# Fitting a nanobody to a surface of arginines and aromatic rings

How does a binder grip a surface that mixes charged side chains with aromatic rings? Charges need partners to compensate for the water they lose, while rings favor close nonpolar packing. That is the problem posed by our target, a carboxypeptidase regulatory-like domain-containing protein from Burkholderiaceae.

Target sequence: MRLKTVRYSTATALVATLVLTVSGHAFAQSPGLPPVETQGDISFVSGGIGHDEAEALRHDESQWPLSMGFFGPTADYLADVHVRIADSKGNEVMHADSRGPYMLVKLPPGSYTVYARYRTDEQHRAVNVAGNGHERVSFRFNVQ

Starting nanobody sequence: EVQLVESGGGLVQAGGSLRLSCVASGITLKNNFLAWYRQPPGNERDWVATIFDDKTDYADSVKGRFTVSRDNAKNTLYLQMNSLEPEDTATYYCWDADYFIWGQGTLVTVSS

Computed backbone of the complex, before any changes:
């Protein structure tokens, strides 16, 4: 089986700024997952480039309160999606660039807005994170 | 066990029609980003059609002839193929991008 082509933004005038602070208290990882990253109380992982990594993320997603998928018009995989998450008061609690078509996020229960931008296409989704629930959100971008 | 299983392929004369089915088990197709791809003999997989949130889109080569649809009650993705041409000969695959899963494929052969 051939993996789908992953598209990257190549025309961004502003270099994606990696705003990550690493705290050493992430989830124990399943084999094949990318490294878990942390911003304050938020843990996340992103990837899916390559078959083993994509399968690991797919199999592990039910253990995470929030999972996201990033796709182009042909259900093709995208990376370098700029993700921001805001709480119900509008305060940003996380931002990161995706490292493949999938991103899994651990955040406290509550109401959030997820903003996802690929190149010039920005979309948002409201999500409600339950204490023991799982929410999955997919974004389809117009690829230029 | 998560599976996508295609069916409905076969031999058909040019100008004919076929309907392909892709039945999902272990997952629900509703709200997923779904696609049909096809692989002509000796070539790479080419995109055919997508459906997401009931919005559909098609490759230029099949626009007007093929229709993608989903039946949520049967958990099945369909591809209605009309006015088939020999160039449509391929193995057709369904794809669920949300779950990173392909079906096994169903062969369509269009004779002149």
């Amino acid at each position: 089986m051939r993996l789908k082509t992953v598209r990257y933004s190549t025309a961004t005038a502003l270099v994606a700024t990696l705003v990550l602070t690493v705290s050493g208290h992430a989830f124990a990882q399943s084999p094949g997952l990318p490294p878990v990253e942390t911003q304050g109380d938020i843990s996340f992982v992103s990837g899916g480039i390559g078959h083993d990594e994509a399968e690991a993320l797919r199999h592990d997603e039910s253990q995470w309160p929030l999972s996201m998928g990033f796709f182009g018009p042909t259900a093709d995989y995208l990376a370098d999606v700029h993700v921001r998450i805001a709480d119900s008061k509008g305060n940003e609690v996380m931002h990161a660039d995706s490292r493949g078509p999938y991103m899994l996020v651990k955040l406290p229960p509550g109401s959030y807005t997820v903003y996802a931008r690929y190149r010039t296409d920005e979309q948002h989704r409201a999500v409600n994170v339950a204490g023991n629930g799982h929410e999955r959100v997919s974004f389809r971008f117009n690829v230029q | 066990e998560v599976q996508l299983v295609e069916s409905g392929g076969g031999l058909v004369q040019a100008g004919g029609s076929l309907r392909l089915s892709c039945v999902a088990s272990g997952i629900t197709l509703k709200n997923n980003f779904l696609a049909w791809y096809r692989q002509p003999p000796g070539n790479e997989r080419d995109w055919v059609a997508t459906i997401f949130d009931d919005k559909t889109d098609y490759a230029d080569s099949v626009k007007g002839r093929f229709t993608v649809s989903r039946d949520n009650a049967k958990n099945t993705l369909y591809l209605q193929m009309n006015s088939l041409e020999p160039e449509d000969t391929a193995t057709y695959y369904c794809w669920d991008a949300d779950y990173f899963i392909w079906g096994q494929g169903t062969l369509v052969t269009v004779s002149s």

Nothing here has been made or assayed, so every structure and outcome is a computed prediction. Numbering runs sequentially along each chain rather than by an antibody scheme. Each mutant carries several swaps in the nanobody and is compared with the working design, the best so far.

## Mutant 1

Do asparagine 32 to aspartate, alanine 97 to aspartate and phenylalanine 100 to leucine weaken binding? Yes, predicted binding is weaker, and no reliable pose emerges. In the starting design, Asn32 in CDR1 only grazes the target's Arg136. In CDR3, Ala97 rests on target Phe71, while Phe100 lies against a patch including target Leu3, His51 and Tyr77. Burying a charge at 97 may be costly.

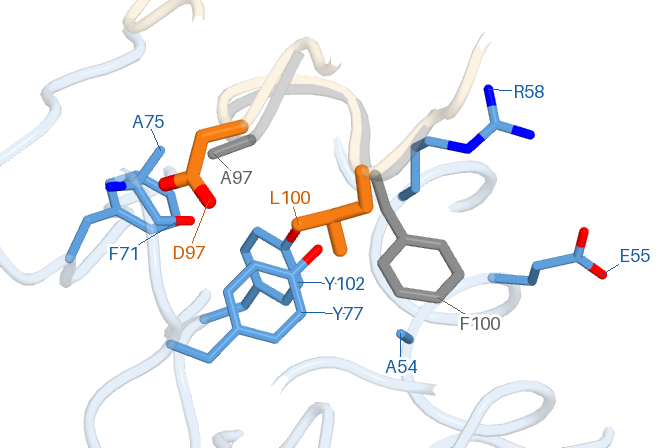
Phenylalanine 100 to leucine and alanine 97 to aspartate, laid onto the earlier pose near target Phe71 and Tyr77, with old side chains gray, new ones orange and target residues blue. The close-ups each come from a single predicted structure, whose polar contacts are dashed; the text goes by what most predictions agree on, which may be fewer bonds.

## Mutant 2

How do threonine 50 to serine and phenylalanine 100 to tryptophan affect the bound state? It is predicted to be destabilised, with no dependable placement. Thr50 in CDR2 hydrogen-bonds to the backbone of target Pro73 and touches target Thr74. Serine keeps the hydroxyl but loses a methyl, while tryptophan needs more room than Phe100. Either could matter.

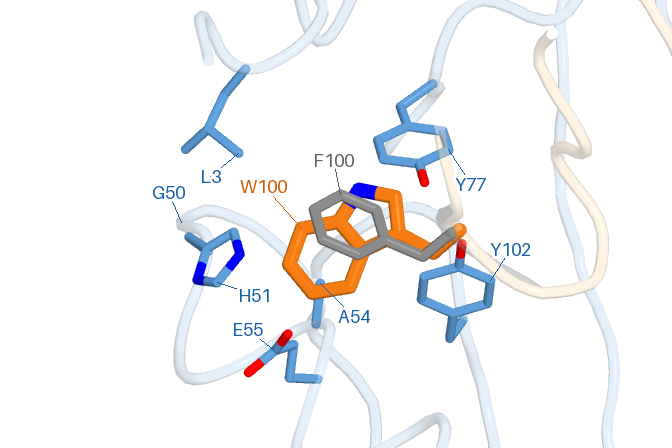
Phenylalanine 100 to tryptophan, laid onto the earlier pose beside target Leu3, His51 and Tyr77.

## Mutant 3

Would alanine 97 to histidine with aspartate 98 to tryptophan be a step backward? Yes, modelled binding worsens, and the pose is uncertain. Ala97 sits against the target's Phe71, and Asp98 touches its Arg136 and hydrogen-bonds to its Ser138. Two bulky neighbors may crowd this part of CDR3.

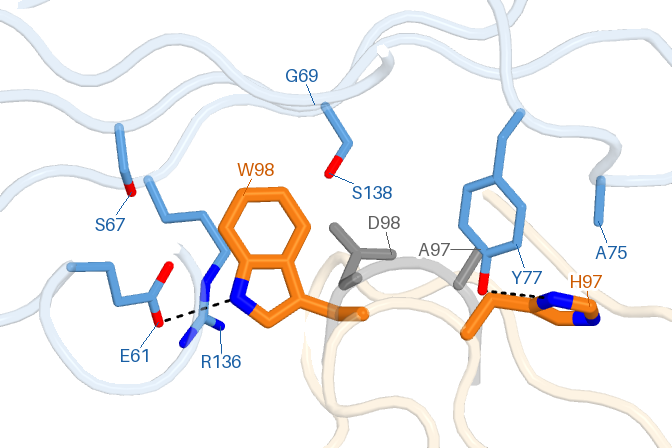
Aspartate 98 to tryptophan and alanine 97 to histidine, with target Tyr77, Arg136 and Ser138.

## Mutant 4

How does a mutant with phenylalanine 33 to leucine, aspartate 57 to tyrosine and alanine 97 to valine fare? Worse, by prediction, and without a clear binding mode. Phe33 in CDR1 covers the target's Phe71, Pro73, Ala75 and Arg140. Asp57 in CDR2 forms a salt bridge with that arginine, which tyrosine cannot replace, though the other swaps may also contribute.

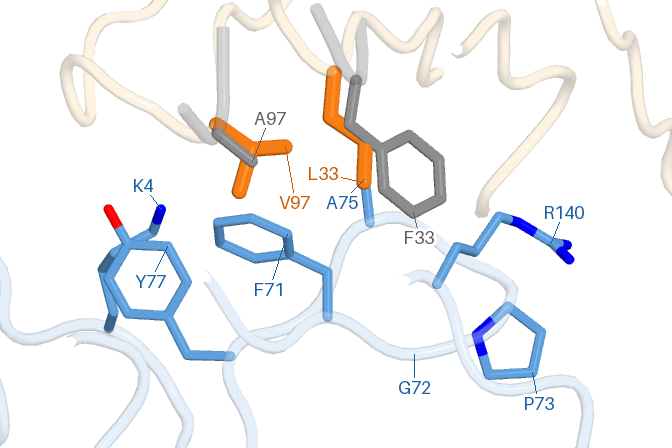
Phenylalanine 33 to leucine and alanine 97 to valine, near target Phe71, Ala75 and Arg140.

## Mutant 5

Does the nanobody bind less well with aspartate 57 to leucine, aspartate 98 to alanine and phenylalanine 100 to tyrosine? Yes, it is expected to, and its position is unresolved. The aspartates face target Arg140 and Arg136, so removing both plausibly leaves those charges poorly compensated. Tyrosine also adds a hydroxyl to the ring that contacts target Tyr77.

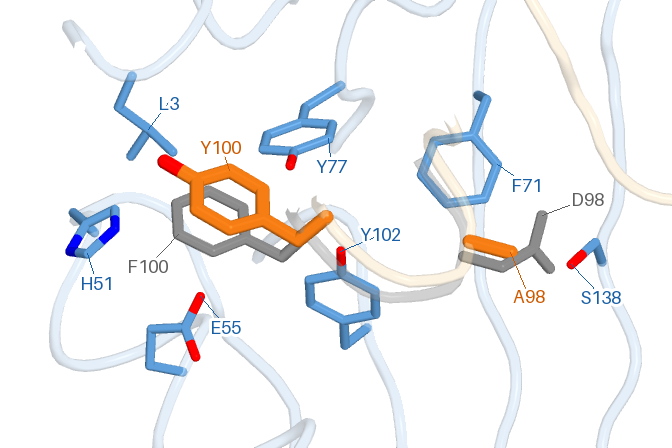
Phenylalanine 100 to tyrosine and aspartate 98 to alanine, with target His51, Tyr77 and Ser138.

## Mutant 6

What do aspartate 98 to asparagine and phenylalanine 100 to asparagine do to the complex? They destabilise it in the prediction, leaving no trustworthy pose. Asparagine could in principle keep Asp98's hydrogen bond to target Ser138, but it is a small, polar substitute for Phe100's ring against target Leu3 and Tyr77.

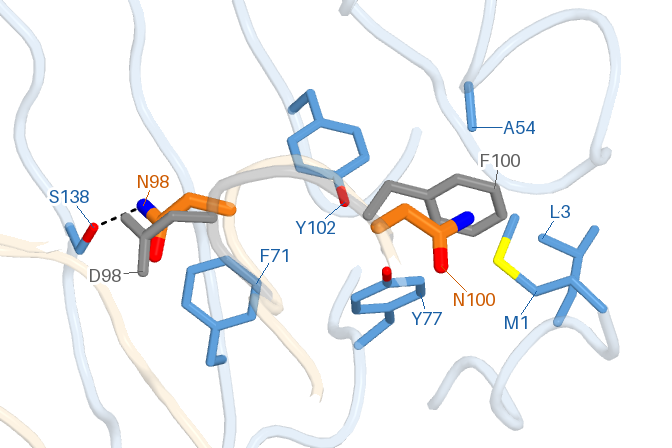
Phenylalanine 100 and aspartate 98, each to asparagine, near target Leu3, Tyr77 and Ser138.

## Mutant 7

Are alanine 97 to aspartate, aspartate 98 to serine and phenylalanine 100 to leucine a setback? Yes, computed binding worsens, with no settled arrangement. The negative charge moves from beside the target's Arg136 to a position that faced its Phe71, probably a poorer home. As in mutant 1, the ring at 100 goes too, so the causes stay entangled.

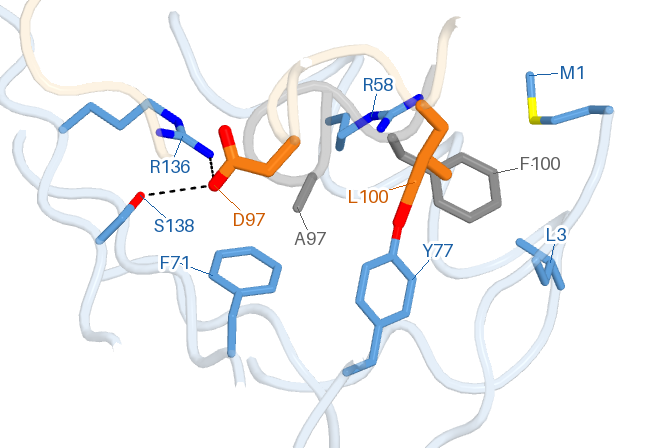
Phenylalanine 100 to leucine and alanine 97 to aspartate, with target Phe71, Tyr77 and Arg136.

## Mutant 8

How does the pairing of asparagine 32 to aspartate and tyrosine 99 to tryptophan compare? It is predicted to fare worse, and cannot be placed with assurance. Tyr99 in CDR3 lies against target Arg58 and Arg136 and hydrogen-bonds to both. An acid at 32 should suit Arg136, so suspicion falls on the larger ring, without proof.

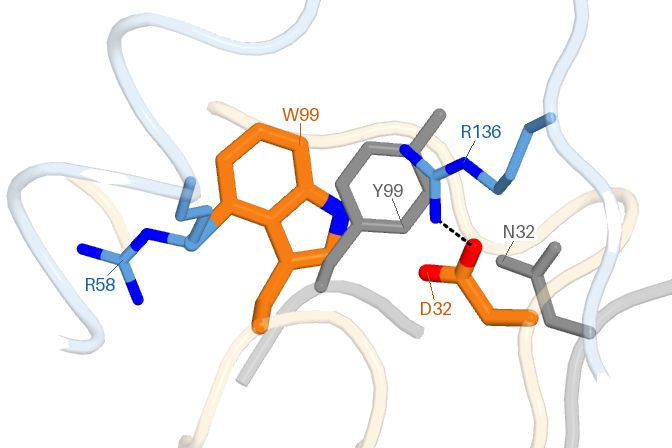
Tyrosine 99 to tryptophan and asparagine 32 to aspartate, beside target Arg58 and Arg136.

## Mutant 9

Is binding poorer with phenylalanine 33 to tyrosine, lysine 55 to isoleucine and tyrosine 99 to lysine? Yes, in the model, which offers no firm pose. Lys55 in CDR2 has no lasting contact to lose. But lysine at 99 could be repelled by the target arginines that Tyr99 touches, and tyrosine at 33 adds bulk near target Phe71.

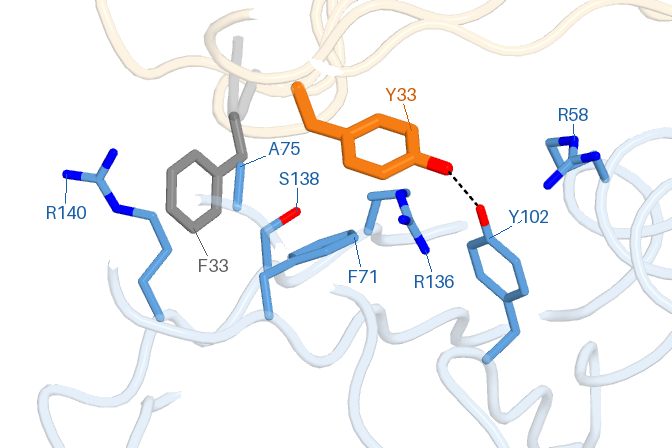
Phenylalanine 33 to tyrosine, with target Phe71, Ala75 and Arg140.

## Mutant 10

What is the impact of asparagine 32 to aspartate, phenylalanine 33 to valine and aspartate 98 to phenylalanine? The predicted bound state is greatly stabilised, and this becomes the working design.

Asp32 turns a glancing contact with target Arg136 into a salt bridge. Val33 keeps hold of target Phe71, Ala75 and Arg140 but leaves Gly72 and Pro73. Phe98 gives up the hydrogen bond to target Ser138 and spreads across the target's Glu61, Met68, Gly69, Phe71, Tyr102 and Arg136, its backbone bonding to Tyr102.

The pose shifts as well. The nanobody's Ala97 moves its backbone bond from target Tyr102 to Tyr77, and Tyr99 trades its bond to target Arg58 for one to Glu61. In effect, an acid and a ring each change loops, which may match the surface better. No swap earns sole credit: Asp32 did not rescue mutants 1 or 8.

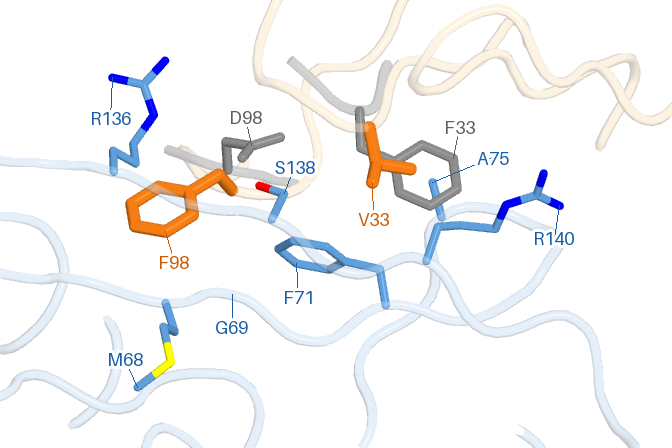
Aspartate 98 to phenylalanine and phenylalanine 33 to valine, against target Met68, Gly69, Phe71 and Arg140.

## Mutant 11

Would lysine 55 to glutamate with phenylalanine 98 to asparagine lose ground? No, the prediction amounts to standing still, and the working design stays. Asn98 loses most of the ring's packing but touches target Phe71 and hydrogen-bonds to target Ser138. Glu55 forms a salt bridge with target Arg140, which lysine only brushed. These gains may offset the loss, so a ring at 98 is not indispensable.

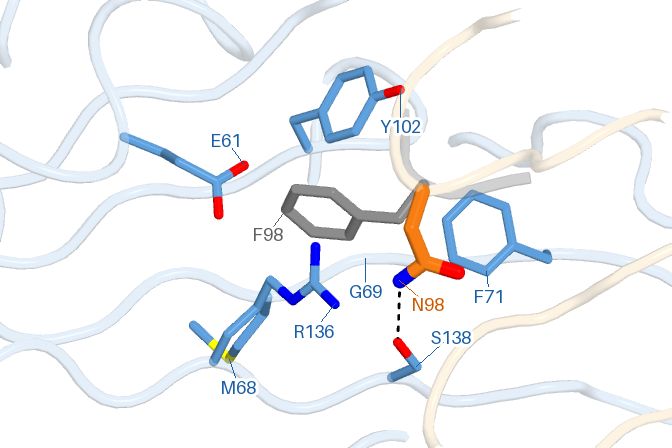
Phenylalanine 98 to asparagine, among target Phe71, Tyr102, Arg136 and Ser138.

## Mutant 12

How does the nanobody fare with valine 33 to tyrosine, phenylalanine 52 to glutamine and phenylalanine 98 to valine? Far worse, by prediction, with no credible pose. Phe52 in CDR2 rests on target Ser138 and Arg140. Removing both that ring and Phe98's probably sacrifices much packing, while tyrosine may overfill Val33's place beside target Phe71.

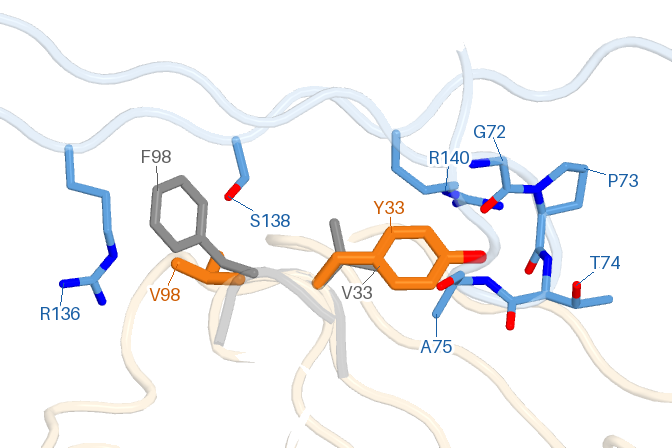
Phenylalanine 98 to valine and valine 33 to tyrosine, laid onto the earlier pose near target Ala75, Arg136 and Arg140.

## Mutant 13

Do aspartate 32 to asparagine, valine 33 to leucine and phenylalanine 98 to glutamate reduce affinity? Yes, predicted affinity falls sharply. Asn32 only hydrogen-bonds to target Arg136, and Leu33 loses target Arg140. Glu98 takes over the salt bridge to Arg136 and bonds to target Ser138, but abandons much of the ring's packing, while Tyr99 lets go of target Glu61. A salt bridge from this position apparently cannot cover those losses.

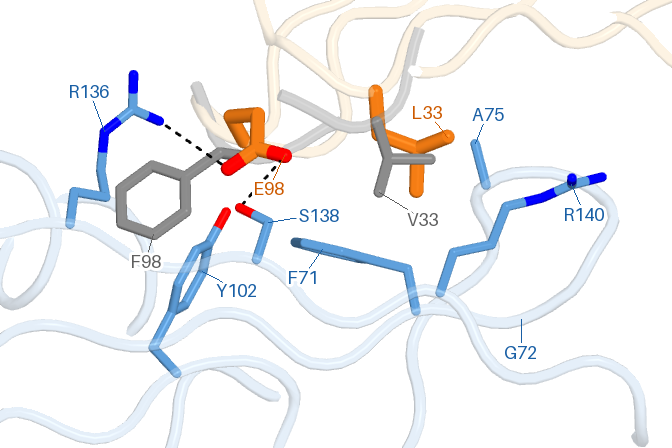
Phenylalanine 98 to glutamate and valine 33 to leucine, with target Phe71, Arg136 and Arg140.

## Mutant 14

How do phenylalanine 52 to leucine and lysine 55 to aspartate change the bound state? They are predicted to stabilise it, and both pass into the working design. Leu52 keeps the contacts with target Ser138 and Arg140 and adds Phe139, while the nanobody's Thr50 now touches Arg140 too. Asp55, like the lysine, merely skims that arginine. Closer packing and a more complementary charge are both plausible explanations.

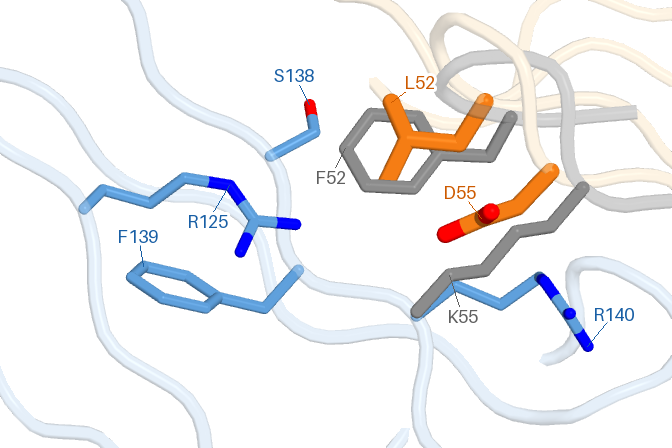
Phenylalanine 52 to leucine and lysine 55 to aspartate, beside target Ser138, Phe139 and Arg140.

## Mutant 15

Would phenylalanine 98 to valine, tyrosine 99 to isoleucine and phenylalanine 100 to methionine be a step backward? Yes, a large one in modelled binding. Val98 retains target Phe71 and Arg136 but no longer reaches Glu61 or Gly69. Ile99 touches target Arg58 but cannot make Tyr99's hydrogen bonds to Glu61 and Arg136. Met100 keeps target Tyr77, exchanging Arg58 for Ala54 and Tyr102. Hydrophobicity alone seems a poor replacement for these rings.

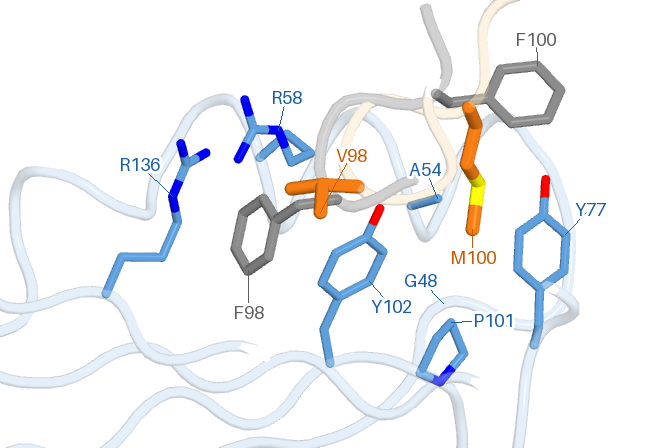
Phenylalanine 98 to valine and phenylalanine 100 to methionine, near target Arg58, Tyr77 and Arg136.

## Mutant 16

How do threonine 50 to arginine, alanine 97 to valine and phenylalanine 98 to tryptophan fare together? Far worse, the prediction says. Val97 adds packing on target Tyr77, and Trp98 extends to target Ser67 and Met68. But Arg50 loses threonine's bond to target Pro73, bonds to Thr74 instead, and brings a positive charge close to target Arg140. The pose shifts, and Val33 loses target Ala75 and Arg140. Repulsion or crowding may outweigh the added contacts, including a new salt bridge from Asp53 to target Arg125.

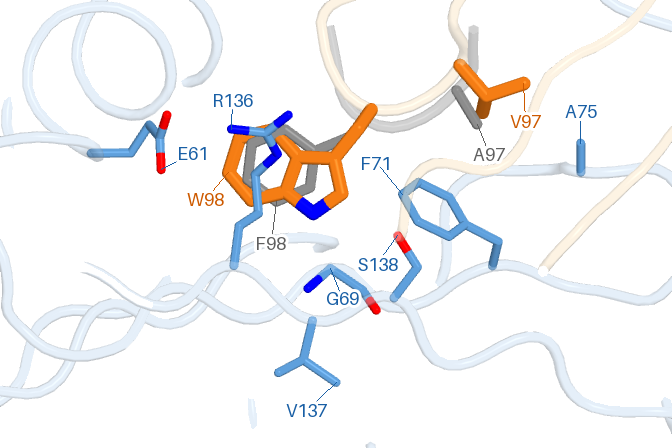
Phenylalanine 98 to tryptophan and alanine 97 to valine, with target Gly69, Phe71 and Arg136.

## What this target wants

The best design is mutant 14, predicted to bind far better than the start through a confidently modelled interface. It carries Asp32, Val33 and Phe98 from mutant 10, plus Leu52 and Asp55.

Final nanobody sequence: EVQLVESGGGLVQAGGSLRLSCVASGITLKNDVLAWYRQPPGNERDWVATILDDDTDYADSVKGRFTVSRDNAKNTLYLQMNSLEPEDTATYYCWDAFYFIWGQGTLVTVSS

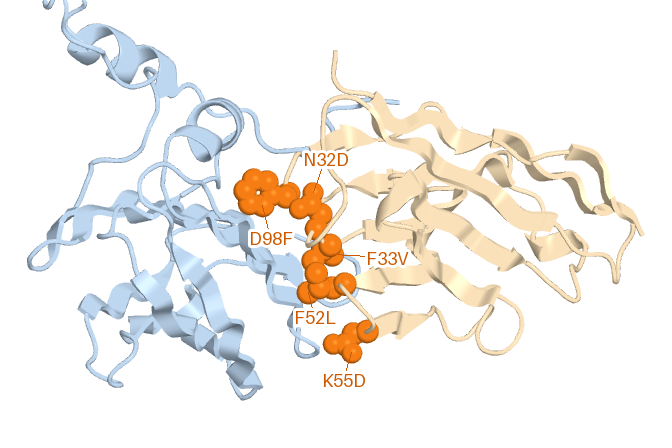
The final complex, with the target pale blue, the nanobody pale orange and side chains that differ from the start as orange spheres.

The predictions favor acids facing the target's arginines: Asp32 for Arg136, and Asp57 for Arg140, with Asp55 nearby. They favor compact side chains at 33 and 97, where valine and alanine meet target Phe71 and Ala75, and leucine at 52 along the target strand from Ser138 to Arg140. Thr50 and the framework's Tyr37 and Trp47 hold the target loop at Pro73 and Thr74.

In CDR3, they favor Phe98 over target Gly69 and Phe71, Tyr99 bonding to target Glu61 and Arg136, and Phe100 against target Arg58 and Tyr77. Asparagine can serve at 98, at least alongside Glu55.

They disfavor positive charge near the target's arginines, bulk or charge at 97, and replacing Asp57, Tyr99 or Phe100. Because every mutant combines swaps, these preferences are inferences from combinations.